**A two-helix minibinder on a winged helix-turn-helix regulator**

What part of the target does the binder cover? The target is a winged helix-turn-helix transcriptional regulator from a Solirubrobacterales bacterium, and proteins of this family typically bind DNA. The covered surface centers on a long target helix running from Leu86 to Ser109, where leucines, valines and cysteines alternate with charged residues such as Glu91, Glu98 and Arg100. Beside it lie Arg35 and the acidic loop of Glu36 and Glu38, and at one edge are Ser69, Arg71 and Ile81 on strands. The binder is a 94-residue minibinder that lays two helices, here called the first and second, across this surface.

Everything reported here, structures and outcomes alike, comes from computer prediction and not from the laboratory.

Target sequence: MALPTPLPPELVELITARFKLLSEPMRIRILDQLREGEQSVGGLAEILDTSQQNVSKHLQALYGGGAVSRRKEGNTVFYGIADESLLAMCEVVCDGVEARIAELSQLVSRN

Starting binder sequence: PTANEEQEAVLISILALLRRLERSLQRILRRAQSLLAELDRKGDESAEMRAVRAELEEPEQFAIGMIAWVRDSIAAFQRNLARVRARIERERNQ

The starting binder is the first running best. Each round alters the running best, and the altered design replaces it only if it ranks better.

1. What happens when R20K on the first helix is combined with E48D and R83M on the second? The design ranks about the same, so the starting binder stays the running best. Arg20 forms a salt bridge with the target's Glu91, while Lys20 only rests against it. Glu48 touches the target's Leu107, and Asp48 does not reach it. Arg83 pairs with the target's Glu36, whereas Met83 grazes Glu36 and Gly37. Methionine has no charge to offer Glu36, but new contacts from the binder's Ser24 to the target's Glu91 and Cys94 may offset some of the loss.

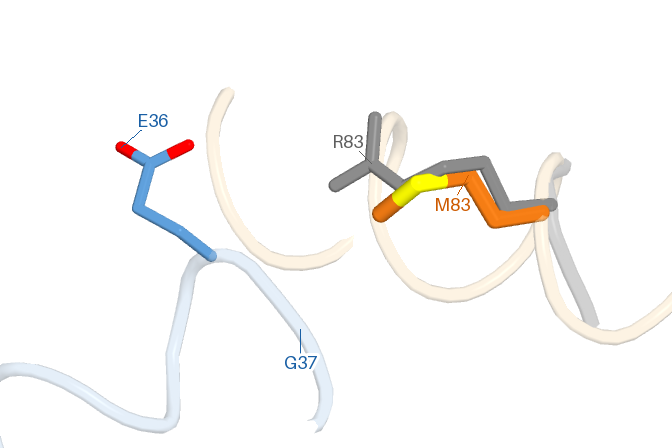
Close-up of R83M near the target's Glu36 and Gly37, with the old side chain in gray, the new one in orange and the target's residues in blue. The close-ups each come from a single predicted structure, whose polar contacts are dashed; only those that persist from model to model count as bonds in the text.

2. What do I14V and L35I on the first helix do alongside R79S on the second? Predicted affinity decreases sharply, and the running best is unchanged. Ile14 touches the target's Ile81, but Val14 has no steady contact. Ile35 keeps the target's Ser105 and Val108 but loses Leu104. Arg79 has a salt bridge with the target's Glu36 that Ser79 lacks. Serine is short and uncharged, which probably hurts, though three substitutions made together cannot be told apart.

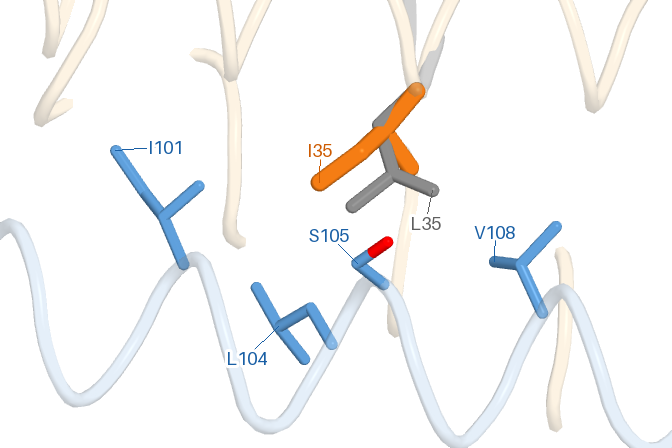
Close-up of L35I, with the old binder laid onto the new pose, near the target's Ile101, Leu104, Ser105 and Val108.

3. Can leucine stand in for the aromatic ring at position 77 of the second helix, as F77L? The model gives a predicted loss, plain but not extreme, and the substitution is not kept. Phe77 lies against the target's Arg35, and Leu77 hardly meets it. Contacts elsewhere also fade, including the one between the binder's Phe62 and the target's Cys94. A likely reason is that leucine is smaller and has no aromatic face to set against the arginine.

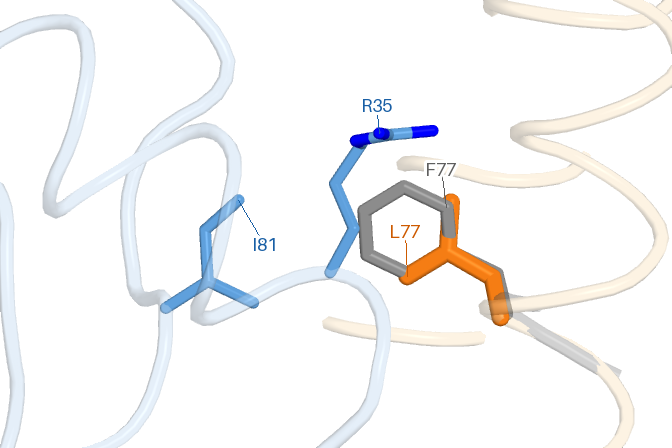
Close-up of F77L near the target's Arg35 and Ile81.

4. What does a much larger side chain do at position 52 of the second helix, with V52W? It ranks level with the running best, which stays in place. Val52 touches only the target's Leu104, while Trp52 reaches Leu104, Leu107 and Val108. Meanwhile the binder's Met49 loses Val108, Pro59 loses Val97 and Leu17 loses Ala88. The extra greasy surface may simply be paid for by these losses.

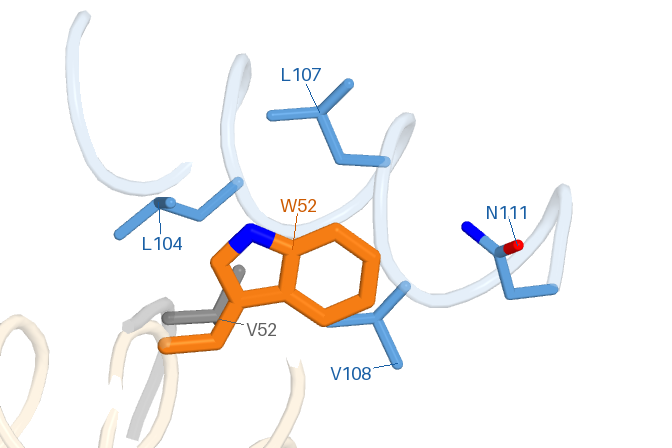
Close-up of V52W near the target's Leu104, Leu107, Val108 and Asn111.

5. How does the second helix respond to P59D together with A75G? The pair ranks better and becomes the new running best. Pro59 touches the target's Val97; Asp59 keeps that contact, adds Ile101 and forms a salt bridge with Arg100. Position 75 has no steady target contact before or after. The new pairing of opposite charges is a reasonable explanation, but the two substitutions arrive together, so any share owed to Gly75 remains unknown.

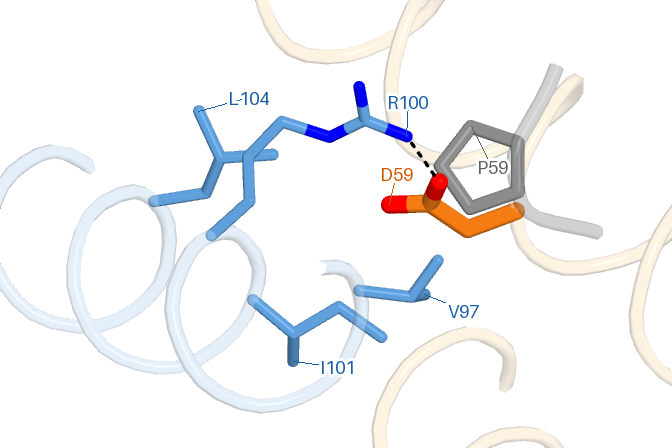
Close-up of P59D near the target's Val97, Arg100, Ile101 and Leu104.

6. What if two acids become their neutral amides, D44N in the loop between the helices and D72N on the second helix? Predicted affinity is essentially unchanged, and both substitutions are dropped. Asp44 only brushes the target's Asn111, and Asn44 loses even that. Asp72 lies at the margin of the target's Arg35, and Asn72 makes a hydrogen bond to it. Asparagine is polar enough to serve an arginine without a charge, but the binder's Trp69 loses its contact with Arg35, which may cancel the benefit.

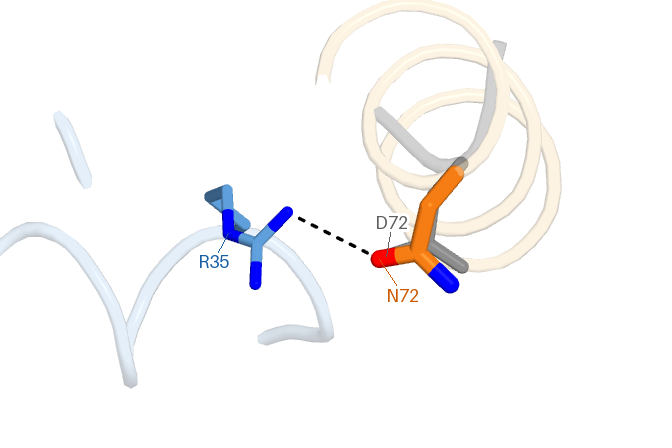
Close-up of D72N near the target's Arg35.

7. Is there room for a large aromatic side chain at position 76 of the second helix, as in A76Y? The variant ranks far worse, and the running best stands. Ala76 sits directly against the target's Arg35 and Glu36. With Tyr76, the model no longer settles on a trustworthy binding arrangement, so there are no new contacts to read. Tyrosine's bulk at such a close contact is the likeliest problem.

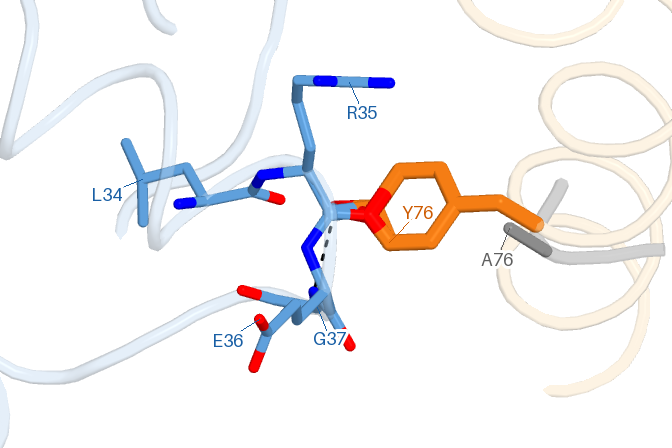
Close-up of A76Y near the target's Leu34, Arg35, Glu36 and Gly37.

8. Does histidine do the work of arginine at position 79 of the second helix, in R79H? There is a predicted loss, and Arg79 is retained. Arg79 makes a salt bridge with the target's Glu36, while His79 only skims that residue. Histidine is shorter and mostly uncharged at neutral pH, so it is probably a weaker partner for a glutamate.

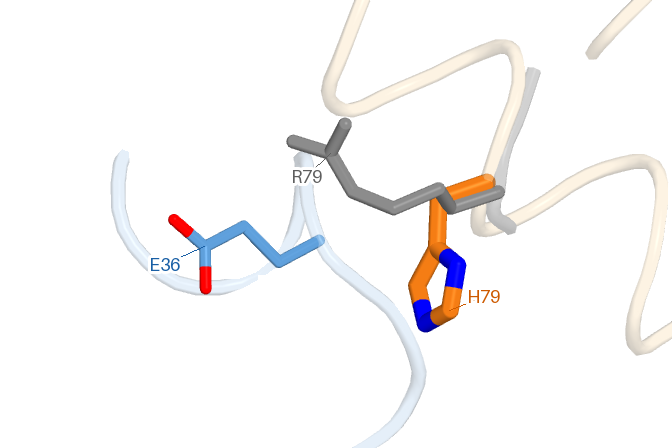
Close-up of R79H near the target's Glu36.

9. What follows when three greasy positions are resized at once, with V10Y on the first helix and F62W and W69V on the second? Predicted affinity falls steeply, and none of the three is carried forward. In the running best, Val10 touches the target's Ala82 and Asp83, and Phe62 covers Val93, Cys94 and Val97. Trp69 hydrogen-bonds to the target's Asp32 and spans Arg35, Leu86, Leu87 and Cys90. The variant yields no reliable pose. Valine lacks both tryptophan's broad surface and its hydrogen-bonding group, a probable handicap, but the round does not show which substitution matters most.

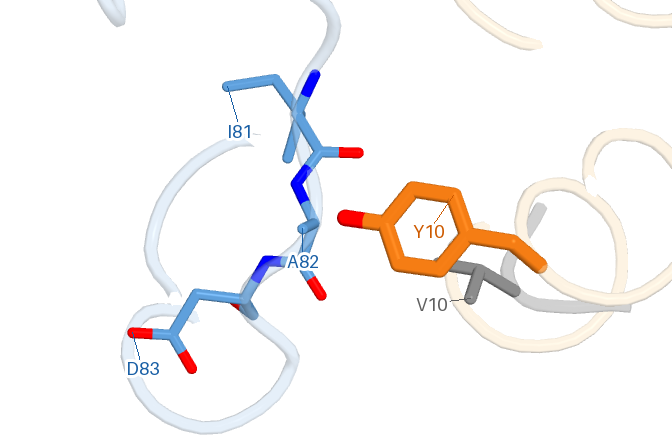
Close-up of V10Y near the target's Ile81, Ala82 and Asp83.

10. Does the shape of a greasy side chain matter at position 21 of the first helix, where L21I is tried? The result is a tie, so Leu21 remains. Leu21 touches the target's Cys90, Glu91 and Cys94; Ile21 keeps Glu91 and exchanges the cysteines for Leu87. The two side chains are equally large and equally greasy, which may be why the swap costs nothing in the prediction.

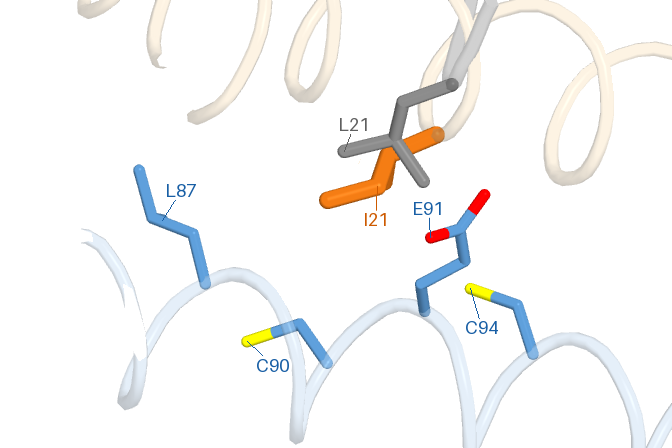
Close-up of L21I near the target's Leu87, Cys90, Glu91 and Cys94.

11. What do I14F and R31I on the first helix do in combination with L56R on the second? The trio ranks far worse and is discarded. Ile14 touches the target's Leu87, Arg31 lies against Ile101, and Leu56 meets Leu104. No dependable pose is predicted for the variant, so the replacements cannot be judged by their contacts. Placing a charged arginine where leucine meets leucine is one plausible cause, although the other two substitutions may share the blame.

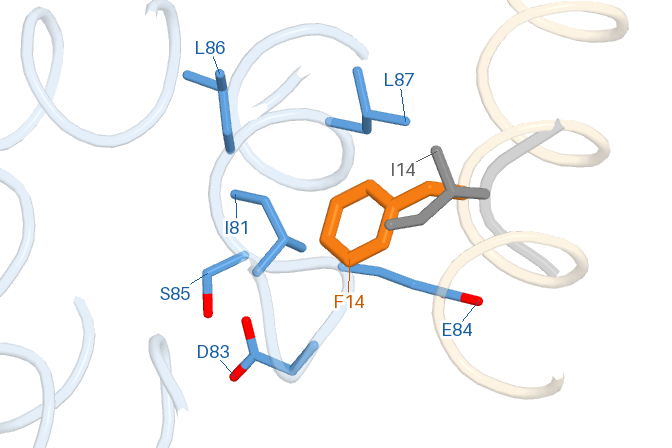
Close-up of I14F, with the variant laid onto the earlier design's pose, near the target's Ile81, Asp83, Glu84, Ser85, Leu86 and Leu87.

12. How does position 76 take a greasy side chain of middling size, with A76L? It ranks worse, though less drastically than the tyrosine did, and Ala76 stays. Leu76 still touches the target's Arg35 and Glu36, just as Ala76 does. What disappears is the salt bridge between the neighboring binder residue Arg79 and Glu36. The added bulk may crowd that pairing.

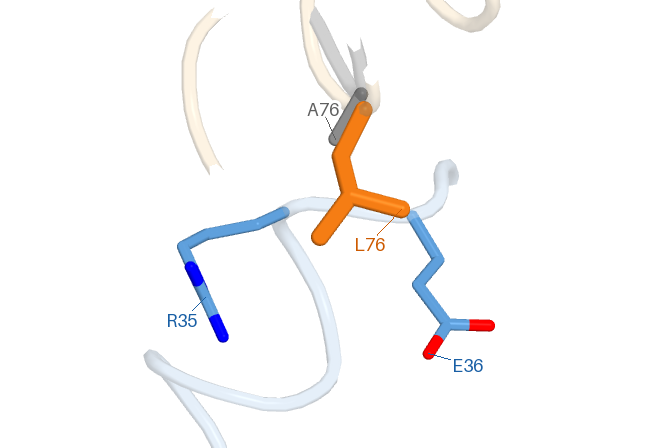
Close-up of A76L near the target's Arg35 and Glu36.

13. What does a positive charge bring near the start of the first helix, with Q7R? Predicted affinity increases, and Arg7 joins the running best. The contacts do not explain this. Gln7 hydrogen-bonds to the backbone of the target's Ile81, whereas Arg7 merely grazes Glu38, Ser69 and Arg71. The binder's Arg87 also gives up its salt bridge with Glu38. The gain is best taken as a prediction without a visible cause.

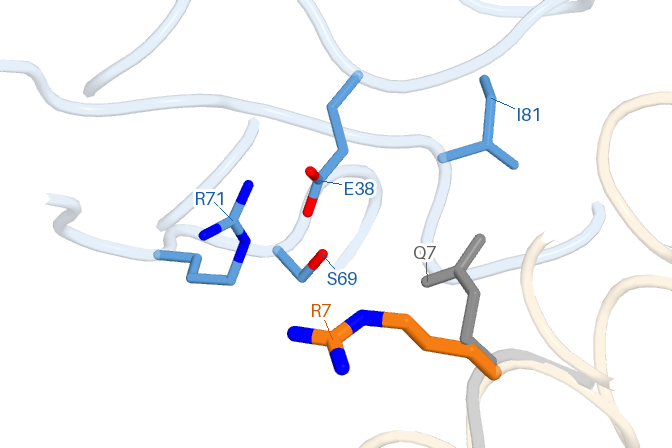
Close-up of Q7R near the target's Glu38, Ser69, Arg71 and Ile81.

14. What comes of A32L on the first helix paired with R79N on the second? The pair ranks far worse, leaving the running best as it was. Ala32 only just meets the target's Ile101, while Arg79 holds the target's Glu36 through a salt bridge. The model finds no convincing pose for the variant. Asparagine carries no charge to pair with Glu36, a likely part of the trouble, but the contribution of Leu32 cannot be separated.

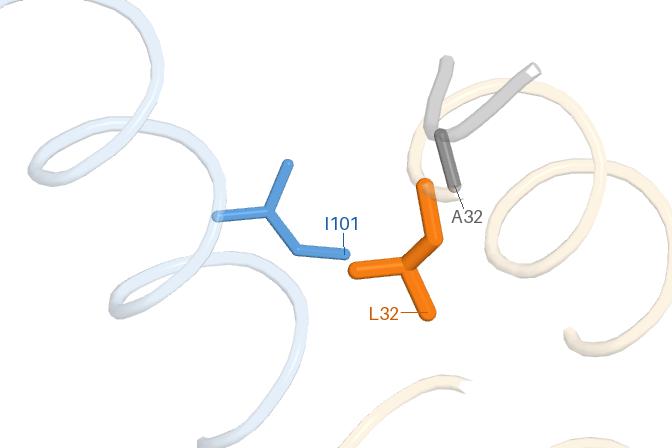
Close-up of A32L near the target's Ile101.

15. Can the binder do without an arginine and two aromatic rings, as in R20M, F62M and F77A? Predicted affinity drops heavily, and all three are rejected. Arg20 pairs with the target's Glu91, Phe62 covers Val93, Cys94 and Val97, and Phe77 lies on Arg35. The variant's pose is too uncertain to interpret. Together the substitutions remove one charge and two aromatic faces, which plausibly adds up, though no single one can be held responsible.

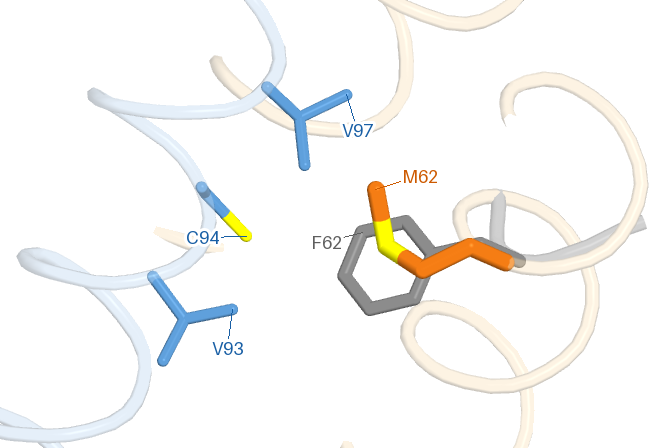
Close-up of F62M, with the variant laid onto the earlier design's pose, near the target's Val93, Cys94 and Val97.

16. What if charge replaces grease on the first helix, with L18R and L39K, while D72N returns on the second? The combination ranks far worse, and the running best holds. Leu18 touches the target's Leu87, Leu39 touches Val108, and Asp72 now has a salt bridge with Arg35. Once more no trustworthy pose emerges. Charged side chains suit greasy neighbors poorly, so Arg18 and Lys39 are the natural suspects, but the loss of Asp72's charge may also count.

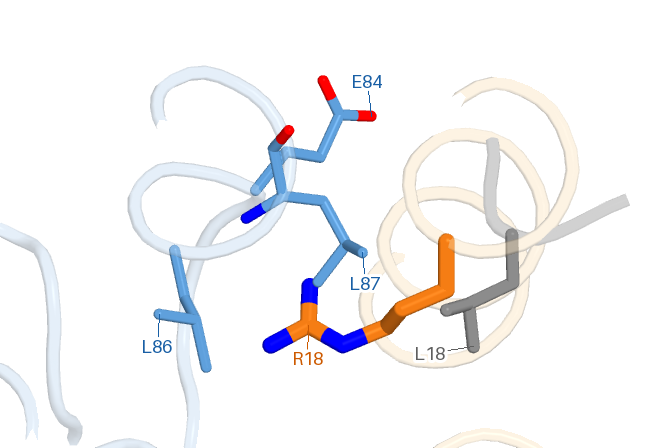
Close-up of L18R, with the variant laid onto the earlier design's pose, near the target's Glu84, Leu86 and Leu87.

17. How does the first helix fare when three leucines change together, as L17M, L18A and L25A? The trio ranks better and becomes the running best. Met17 keeps the target's Glu84 and Leu87 and adds Ala88. Ala18 only brushes Leu87, and Ala25 gives up Leu25's contact with Cys94. On the second helix, however, Met66 gains Cys94, and Phe77 gains Ile81 and Leu87. Smaller side chains at 18 and 25 may leave room for these contacts, but the round cannot divide the credit.

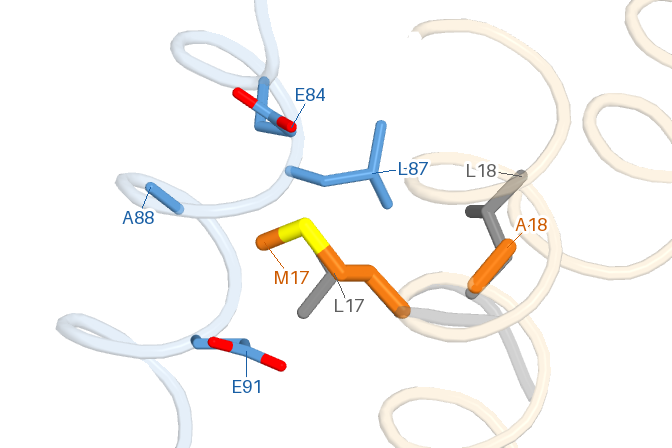
Close-up of L17M and L18A near the target's Glu84, Leu87, Ala88 and Glu91.

18. What does R27H do on the first helix when A32I accompanies it? The two rank about the same as the running best, so neither is adopted. Arg27 has a salt bridge with the target's Glu98 that His27 reduces to a faint touch. Ile32 gains a firm contact with Ile101, yet the binder's Ile28 loses that same residue and Glu55 loses its salt bridge with Arg100. A little more greasy contact may be balancing the weakened charge pairing.

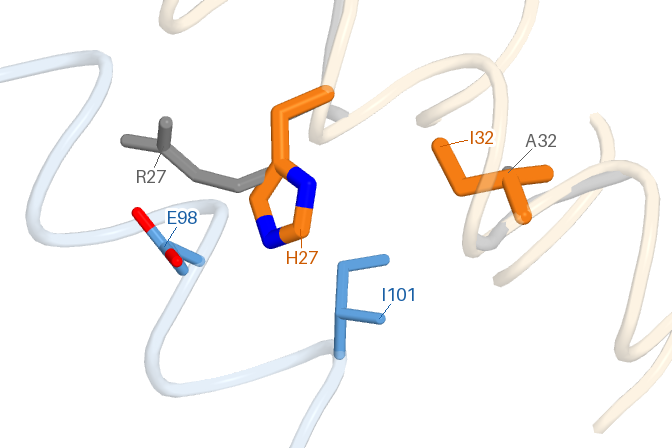
Close-up of R27H and A32I near the target's Glu98 and Ile101.

Which design is the overall best? It is the running best from round 17, carrying Q7R, L17M, L18A, L25A, P59D and A75G. It ranks far better than the starting binder, and its predicted interface is confident.

Final binder sequence: PTANEEREAVLISILAMARRLERSAQRILRRAQSLLAELDRKGDESAEMRAVRAELEEDEQFAIGMIAWVRDSIGAFQRNLARVRARIERERNQ

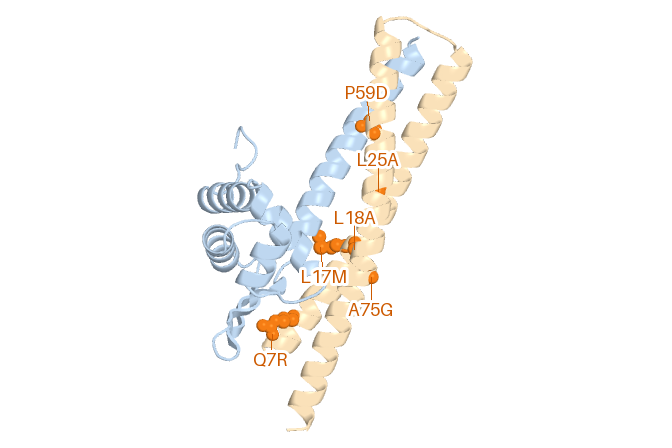
The whole final complex, with the target in pale blue, the binder in pale orange and the side chains that differ from the start as orange spheres.

What does this target want from a binder? The predictions favor a greasy strip along the long target helix, flanked by matched charges. Phe62, Met66 and Trp69 of the binder cover the stretch from Leu86 to Val97, while Leu35, Leu39, Met49, Val52 and Leu56 cover Leu104 to Val108. Exact shape is not always critical, since L21I and V52W each rank about even. Charged replacements at 18, 39 and 56 appear only in rounds that fail badly, so they look risky but are not individually proven.

Around the target's Arg35 and Glu36, the demands are sharper. Position 77 favors phenylalanine over leucine, position 79 favors arginine over histidine, and position 76 favors small alanine over leucine or tyrosine. Arginine at 83 also pairs with Glu36, but it seems less essential, because R83M sits in a round that ranks level. Likewise, lysine at 20 and histidine at 27 occur in level rounds, although Arg20 and Arg27 pair with the target's Glu91 and Glu98.

An acid at 59, facing the target's Arg100, is a promising feature, with the caveat that it came with A75G. The smaller side chains at 18 and 25 are favored only as part of a trio with Met17, and arginine at 7 is favored for reasons the contacts do not reveal. The main things to avoid are bulk at 76, loss of the aromatic ring at 77 and loss of the positive charge at 79.